# Tuning a minibinder against a bacterial nucleotidyltransferase domain protein

The target is a bacterial protein containing a polymerase beta nucleotidyltransferase domain. Its site combines a helical face of aromatic, aliphatic and charged side chains with neighbouring loops and a strand.

Target sequence: MTDLNKLIEELNSELKKLYPDYNGVYFHGSRLKEKAQDDSDYDLVFIFNREIDWRFEEEIWRIVYNYDLKYNIIIDARIYSTTKIKSPLTPFKESVLSKSKYYAA

Starting binder, 75 residues: NKELKKSFVELLKILIARFKSVSDNKEAKEVFNEFFELKREIRENGLGDDEIIKELIKEFKEARKEYIREKRKQQ

All structures and binding outcomes here are computed, not measured. Each trial alters the incumbent, the best design so far, and is compared with it. Residues belong to the binder unless marked as the target's.

## Trial 1: Glu37Lys and Arg43Asp

Q: Which way does predicted binding move with Glu37Lys and Arg43Asp?

A: Sharply downward. In the incumbent's helix 2, Glu37 forms a salt bridge with target Arg62, and Arg43 rests against target Trp54. The variant cannot be placed reliably. Lysine may repel that arginine, but both charges reverse together, so neither can be singled out.

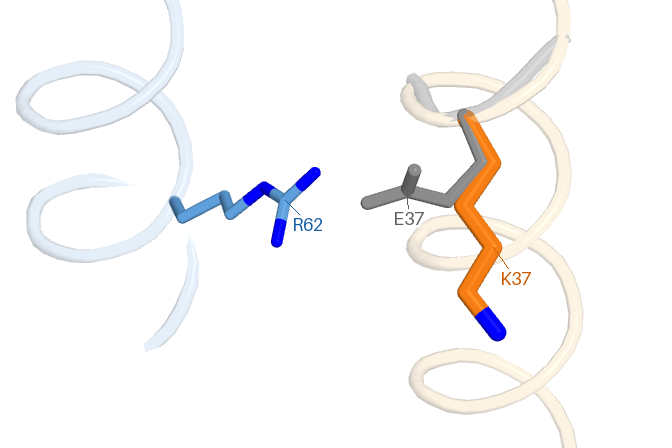
Glu37Lys laid onto the incumbent's pose near target Arg62, with the old side chain gray, the new orange and the target blue. Each close-up shows one of several predicted models, with close polar atoms joined by dashes; the text goes by what most predictions agree on, which may be fewer bonds.

## Trial 2: Arg43Lys and Arg72Glu

Q: Do Arg43Lys and Arg72Glu enhance predicted binding?

A: No, they greatly reduce it, leaving the pose uncertain. Arg43 contacts target Trp54, while Arg72, in helix 3, pairs with target Asp41 and hydrogen-bonds to target Asn72's backbone. Glutamate would plausibly turn that charge attraction into repulsion.

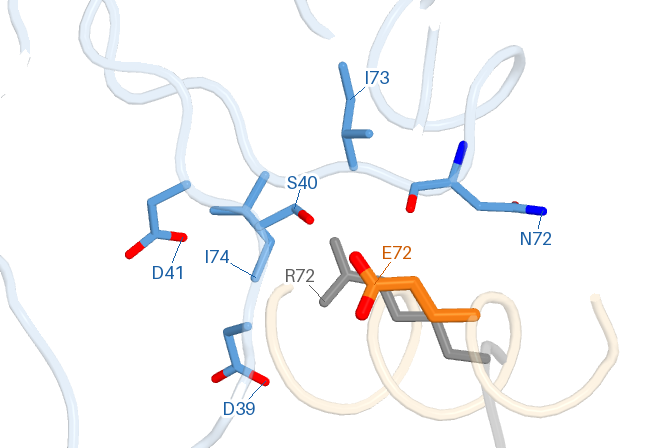
Arg72Glu near target Asp39, Asp41 and Asn72.

## Trial 3: Asn25Ile and Phe36Lys

Q: What's the verdict on Asn25Ile and Phe36Lys?

A: Unfavorable: weaker predicted binding, with no dependable pose. In helix 2, Asn25 touches target Leu69, and Phe36 nestles among target Glu58, Trp61 and Arg62. Burying a charge in place of that ring may be costly.

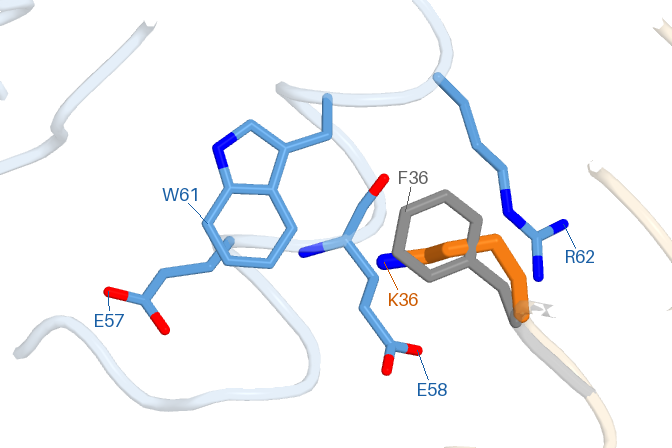
Phe36Lys overlaid on the incumbent's pose near target Glu58, Trp61 and Arg62.

## Trial 4: Lys71Trp and Arg72Lys

Q: Are Lys71Trp and Arg72Lys predicted to improve on the incumbent?

A: No, they are a step backward, and the placement is unresolved. Both original residues hydrogen-bond to target Asn72. Tryptophan adds bulk, while lysine keeps the charge but may lack arginine's reach.

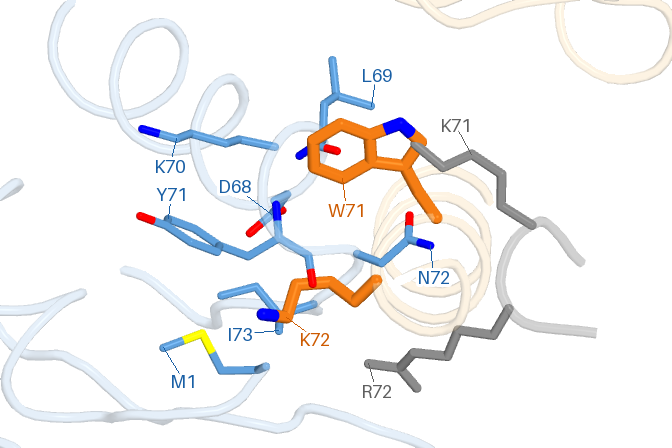
Lys71Trp and Arg72Lys overlaid on the incumbent's pose near target Asp68 through Ile73.

## Trial 5: Phe32Trp

Q: In which direction does Phe32Trp shift predicted binding?

A: Neither, to any real extent. In helix 2, phenylalanine contacts target Arg62 and Tyr65. Tryptophan keeps only the tyrosine, while Glu44 gains contact with target Trp54. Extra bulk seems to buy nothing, and Phe32 stays.

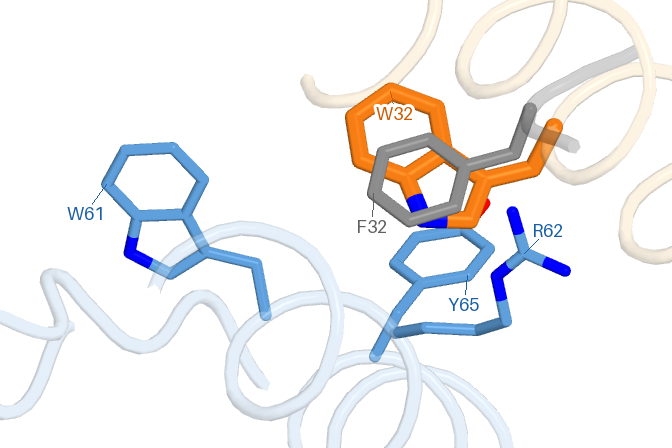
Phe32Trp near target Trp61, Arg62 and Tyr65.

## Trial 6: Arg72Val

Q: Does Arg72Val enhance predicted binding?

A: No, it reduces it. Valine touches target Asn72 but cannot supply arginine's hydrogen bond or its salt bridge to target Asp41. Lys65 takes over that aspartate, apparently without compensating, and Lys29 loses its bond to target Asn66. This isolated change supports keeping arginine.

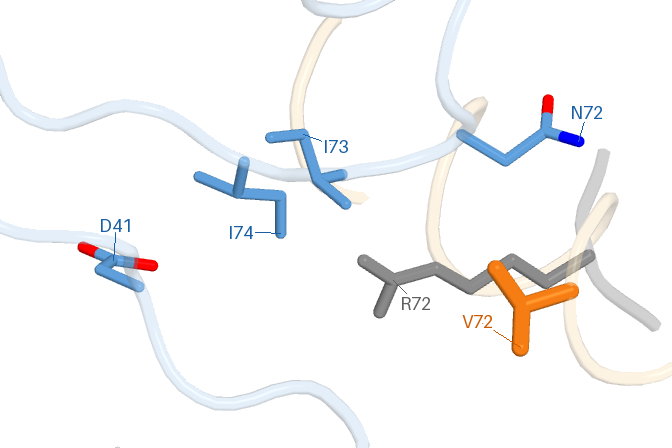
Arg72Val near target Asp41, Asn72 and Ile74.

## Trial 7: Arg69Glu

Q: What's the verdict on Arg69Glu?

A: Unfavorable: binding is predicted to weaken, and the pose becomes doubtful. Arg69, in helix 3, only grazes target Asp39 and Ile74. Even so, a negative charge beside that acidic loop probably causes repulsion.

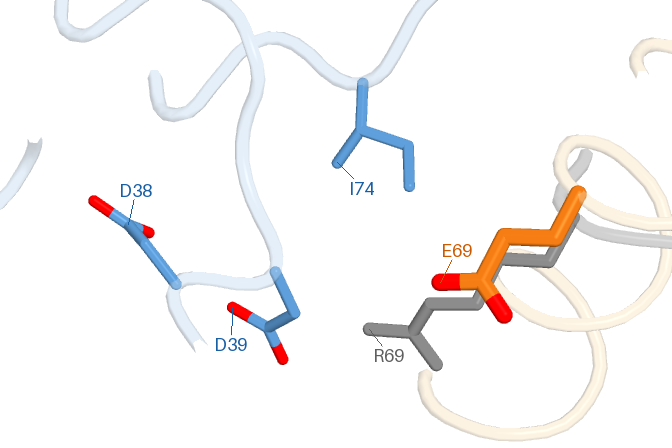
Arg69Glu near target Asp38, Asp39 and Ile74.

## Trial 8: Ile68Phe and Lys71Ala

Q: Are Ile68Phe and Lys71Ala a predicted improvement?

A: No, they are a large step backward, without a trustworthy pose. Ile68, in helix 3, fits among target Asp68, Leu69, Asn72, Ile73 and Ile74. A ring may overfill this space, while alanine cannot make Lys71's hydrogen bond to target Asn72.

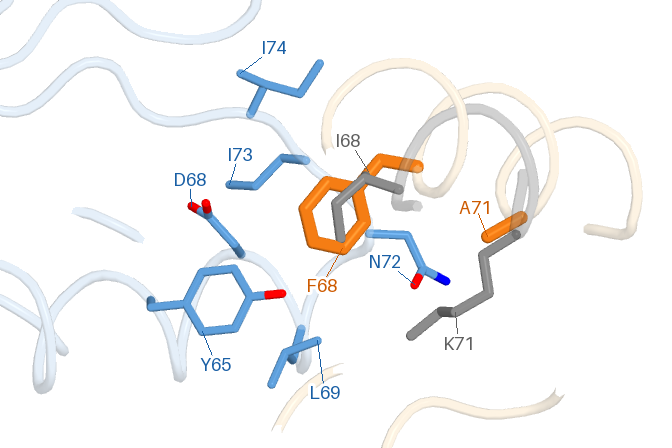
Ile68Phe and Lys71Ala near target Leu69, Asn72 and Ile74.

## Trial 9: Phe36Arg and Glu37Asp

Q: Which way do Phe36Arg and Glu37Asp move predicted binding?

A: Steeply downward, with no settled arrangement. Both original residues contact target Arg62. The new arginine could repel it, and the shorter aspartate may not reach it for a salt bridge.

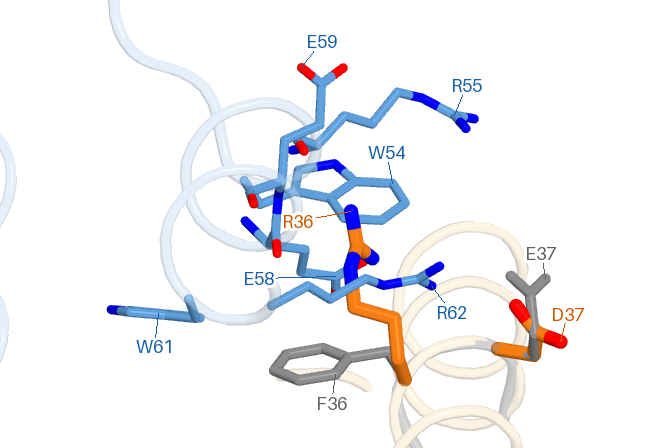
Phe36Arg and Glu37Asp overlaid on the incumbent's pose near target Glu58, Trp61 and Arg62.

## Trial 10: Arg64Leu and Tyr67Phe

Q: Do Arg64Leu and Tyr67Phe enhance predicted binding?

A: No, it is essentially unaltered, so neither is kept. These helix 3 positions still touch target Tyr65 and Leu69 respectively, suggesting that nonpolar surface suffices. Elsewhere, Glu44 gains contact with target Trp54, and Lys29 loses its bond to target Asn66.

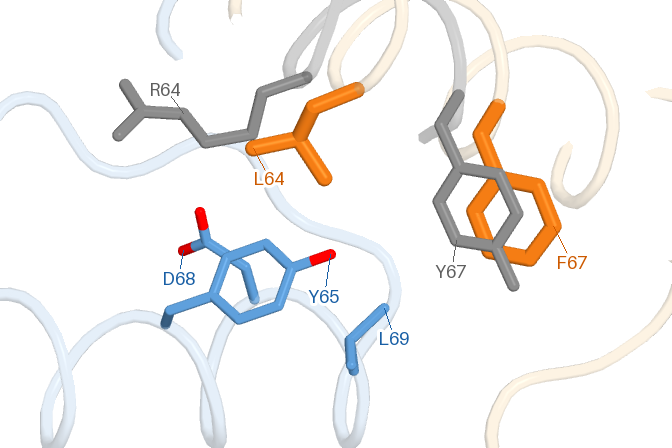
Arg64Leu and Tyr67Phe near target Tyr65, Asp68 and Leu69.

## Trial 11: Phe36Asn and Arg69Lys

Q: What's the verdict on Phe36Asn and Arg69Lys?

A: Unfavorable: much weaker predicted binding and an uncertain pose. Lysine preserves the charge near target Asp39, but small, polar asparagine cannot cover target Trp61 as a ring does. Losing Phe36 is the likelier cause, though it is never tested alone.

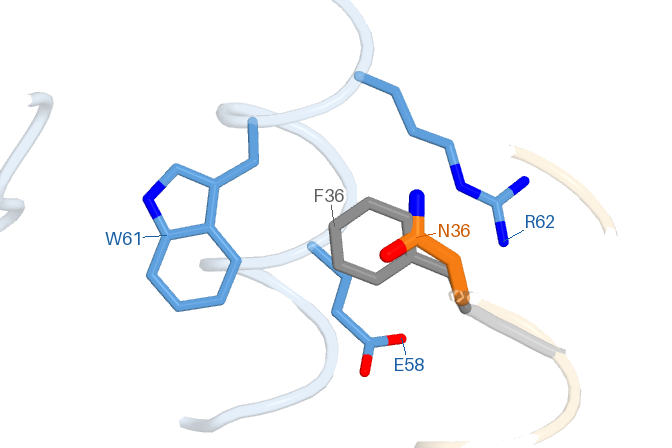
Phe36Asn overlaid on the incumbent's pose near target Glu58, Trp61 and Arg62.

## Trial 12: Lys61Asp

Q: Is Lys61Asp predicted to improve on the incumbent?

A: Yes, and it is carried forward. Neither side chain at this helix 3 position touches the target consistently, and Ile68 loses contact with target Asp68. These contacts do not explain the gain.

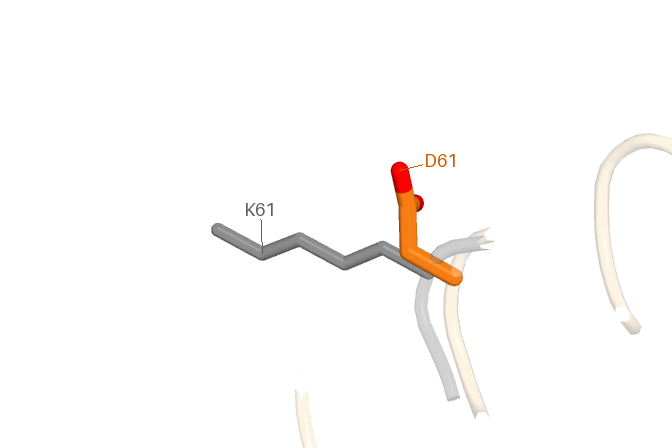
Lys61Asp, with no target residue close enough to draw.

## Trial 13: Lys29Thr and Phe32Val

Q: In which direction do Lys29Thr and Phe32Val shift predicted binding?

A: Upward, and both join the incumbent. Threonine gives up lysine's hydrogen bond to target Asn66, but Asn33 supplies one. Valine retains target Tyr65 and releases target Arg62. Ala28 now meets target Leu69 and Phe36 reaches target Tyr65, although Asn25 and Ile68 lose packing against that leucine and Lys71 its bond to target Asn72. Together, the smaller side chains may let helix 2 settle closer.

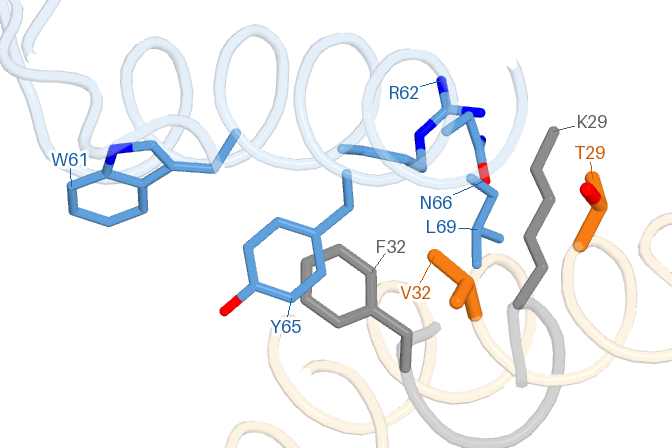
Lys29Thr and Phe32Val near target Tyr65, Asn66 and Leu69.

## Trial 14: Arg43His

Q: Does Arg43His enhance predicted binding?

A: No, it reduces it. Histidine still lies against target Trp54 and Arg69 gains contact with target Ile74, but Asn33 loses its bond to target Asn66. Arginine's length and charge may better suit this spot near target Glu58.

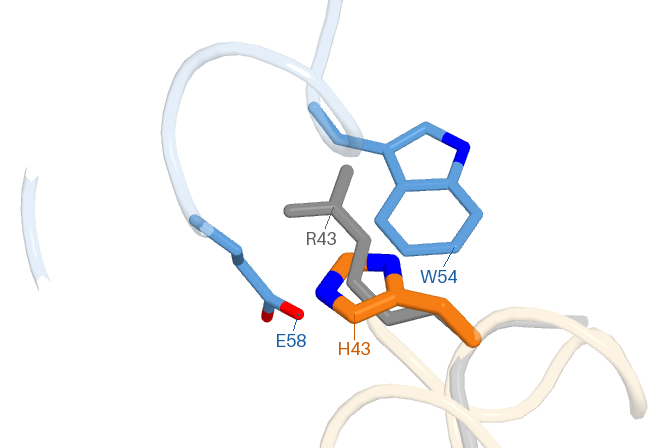
Arg43His near target Trp54 and Glu58.

## Trial 15: Arg69Asn and Arg72Glu

Q: What's the verdict on Arg69Asn and Arg72Glu?

A: Unfavorable: far weaker predicted binding, with no reliable placement. In the incumbent, these arginines pair with target Asp39 and Asp41 respectively. Removing both positive charges and adding a negative one probably spoils the match to this loop.

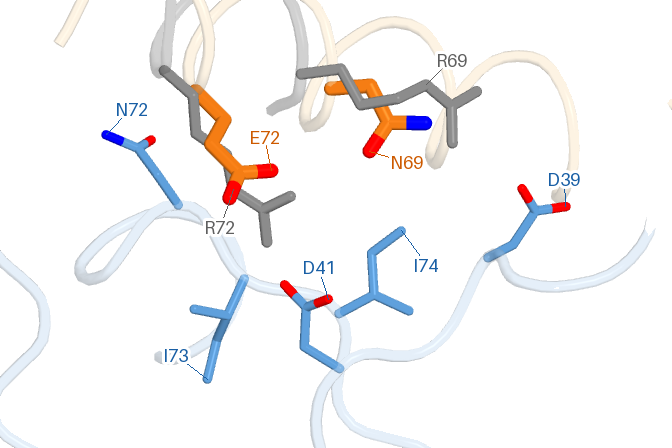
Arg69Asn and Arg72Glu near target Asp39, Asp41 and Asn72.

## Trial 16: Ala28Ile

Q: Is Ala28Ile a predicted improvement?

A: No, it is a major step backward. Like alanine, isoleucine touches target Leu69, but hydrogen bonds vanish from Asn25 to that leucine's backbone and from Asn33 to target Asn66. The branched side chain probably props helix 2 away.

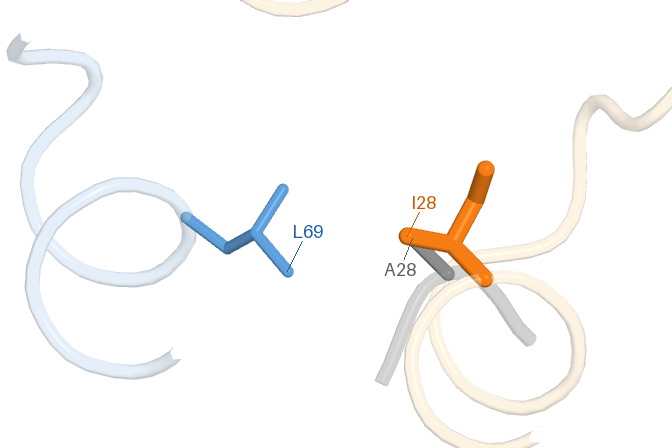
Ala28Ile beside target Leu69.

## Trial 17: Lys39Glu

Q: Which way does Lys39Glu move predicted binding?

A: Downward. Lysine, in helix 2, lies against target Glu58, whereas glutamate makes no lasting contact, consistent with repulsion. Arg40 pairs with target Glu58 instead but approaches the like-charged target Arg62. Val32 and Asp61 lose their hold on target Tyr65, as does Asn33 on target Asn66.

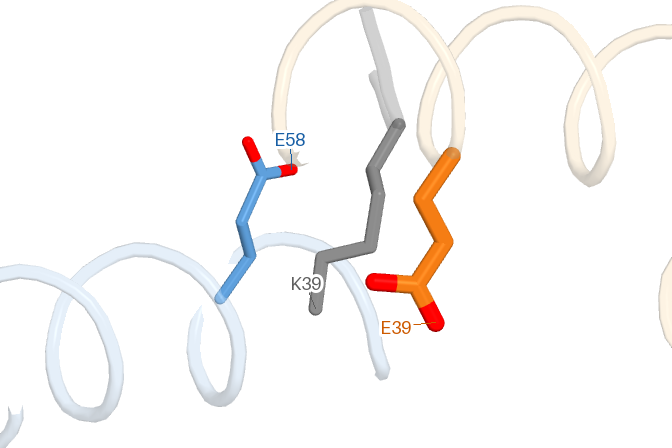
Lys39Glu near target Glu58.

## Trial 18: Ala28Gly and Glu44Asp

Q: Do Ala28Gly and Glu44Asp enhance predicted binding?

A: No, it stays about level, and the incumbent stands. Glycine only brushes target Leu69. Aspartate, in helix 2, loses contact with target Trp54 but preserves the salt bridge to target Arg55, suggesting that charge matters more than length there.

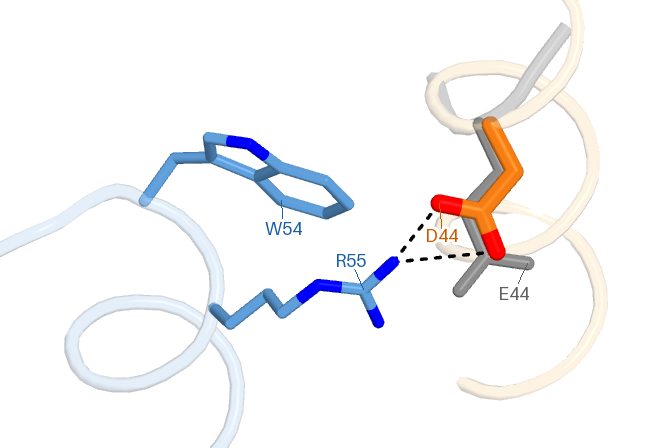
Glu44Asp near target Trp54 and Arg55.

## Trial 19: Asn25Lys and Arg40Ile

Q: What's the verdict on Asn25Lys and Arg40Ile?

A: Favorable: stronger predicted binding, and both are kept. Lysine retains asparagine's hydrogen bond to target Leu69's backbone, rests against that leucine, and adds bonds to target Lys70's backbone and target Asn72. Isoleucine keeps arginine's contact with target Trp54, without the charge. Lys39 and Arg43 now form salt bridges with target Glu58, and Val32 reaches target Leu69. Either change could be responsible.

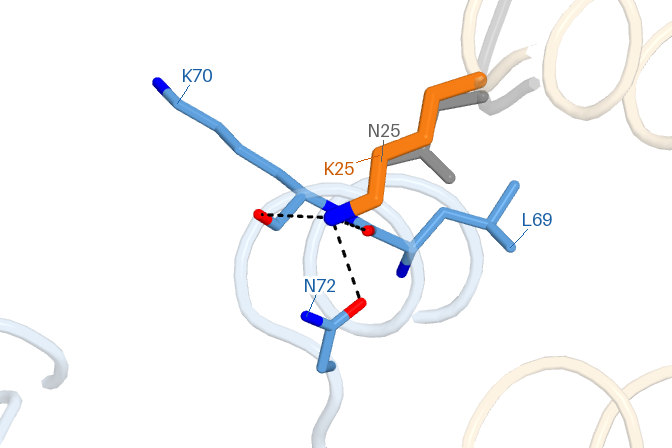
Asn25Lys near target Leu69, Lys70 and Asn72.

## What this target wants

The best design carries Asn25Lys, Lys29Thr, Phe32Val, Arg40Ile and Lys61Asp. It is predicted to bind far better than the start, with a confidently modelled interface.

Final sequence: NKELKKSFVELLKILIARFKSVSDKKEATEVVNEFFELKIEIRENGLGDDEIIKELIKEFDEARKEYIREKRKQQ

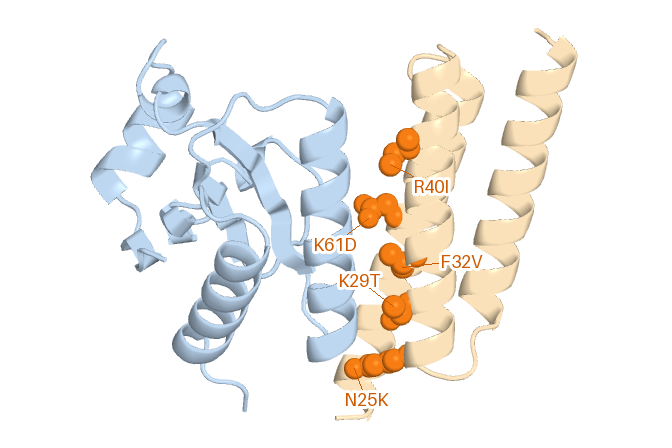
The final complex, with the target pale blue, the binder pale orange and the changed side chains as orange spheres.

The predictions favor a snug nonpolar centre: Phe36 against target Trp61, Arg62 and Tyr65, Ile68 beside target Ile73 and Ile74, and small Ala28 and Val32 against target Leu69. Ile40 covers target Trp54, while positions 64 and 67 tolerate nonpolar replacements.

Around this centre, they favor complementary charges: Arg69 and Arg72 for target Asp39 and Asp41, Lys39 and Arg43 for target Glu58, and an acid at 44 for target Arg55. Lys25 and Asn33 provide hydrogen bonds, and Asp61 bonds to target Tyr65 in the final model.

The predictions argue against bulk at 28, acids at 39 or 69, and replacing Arg43 or Arg72. On the weaker evidence of paired changes, they also discourage polar or charged residues at 36 and a ring at 68.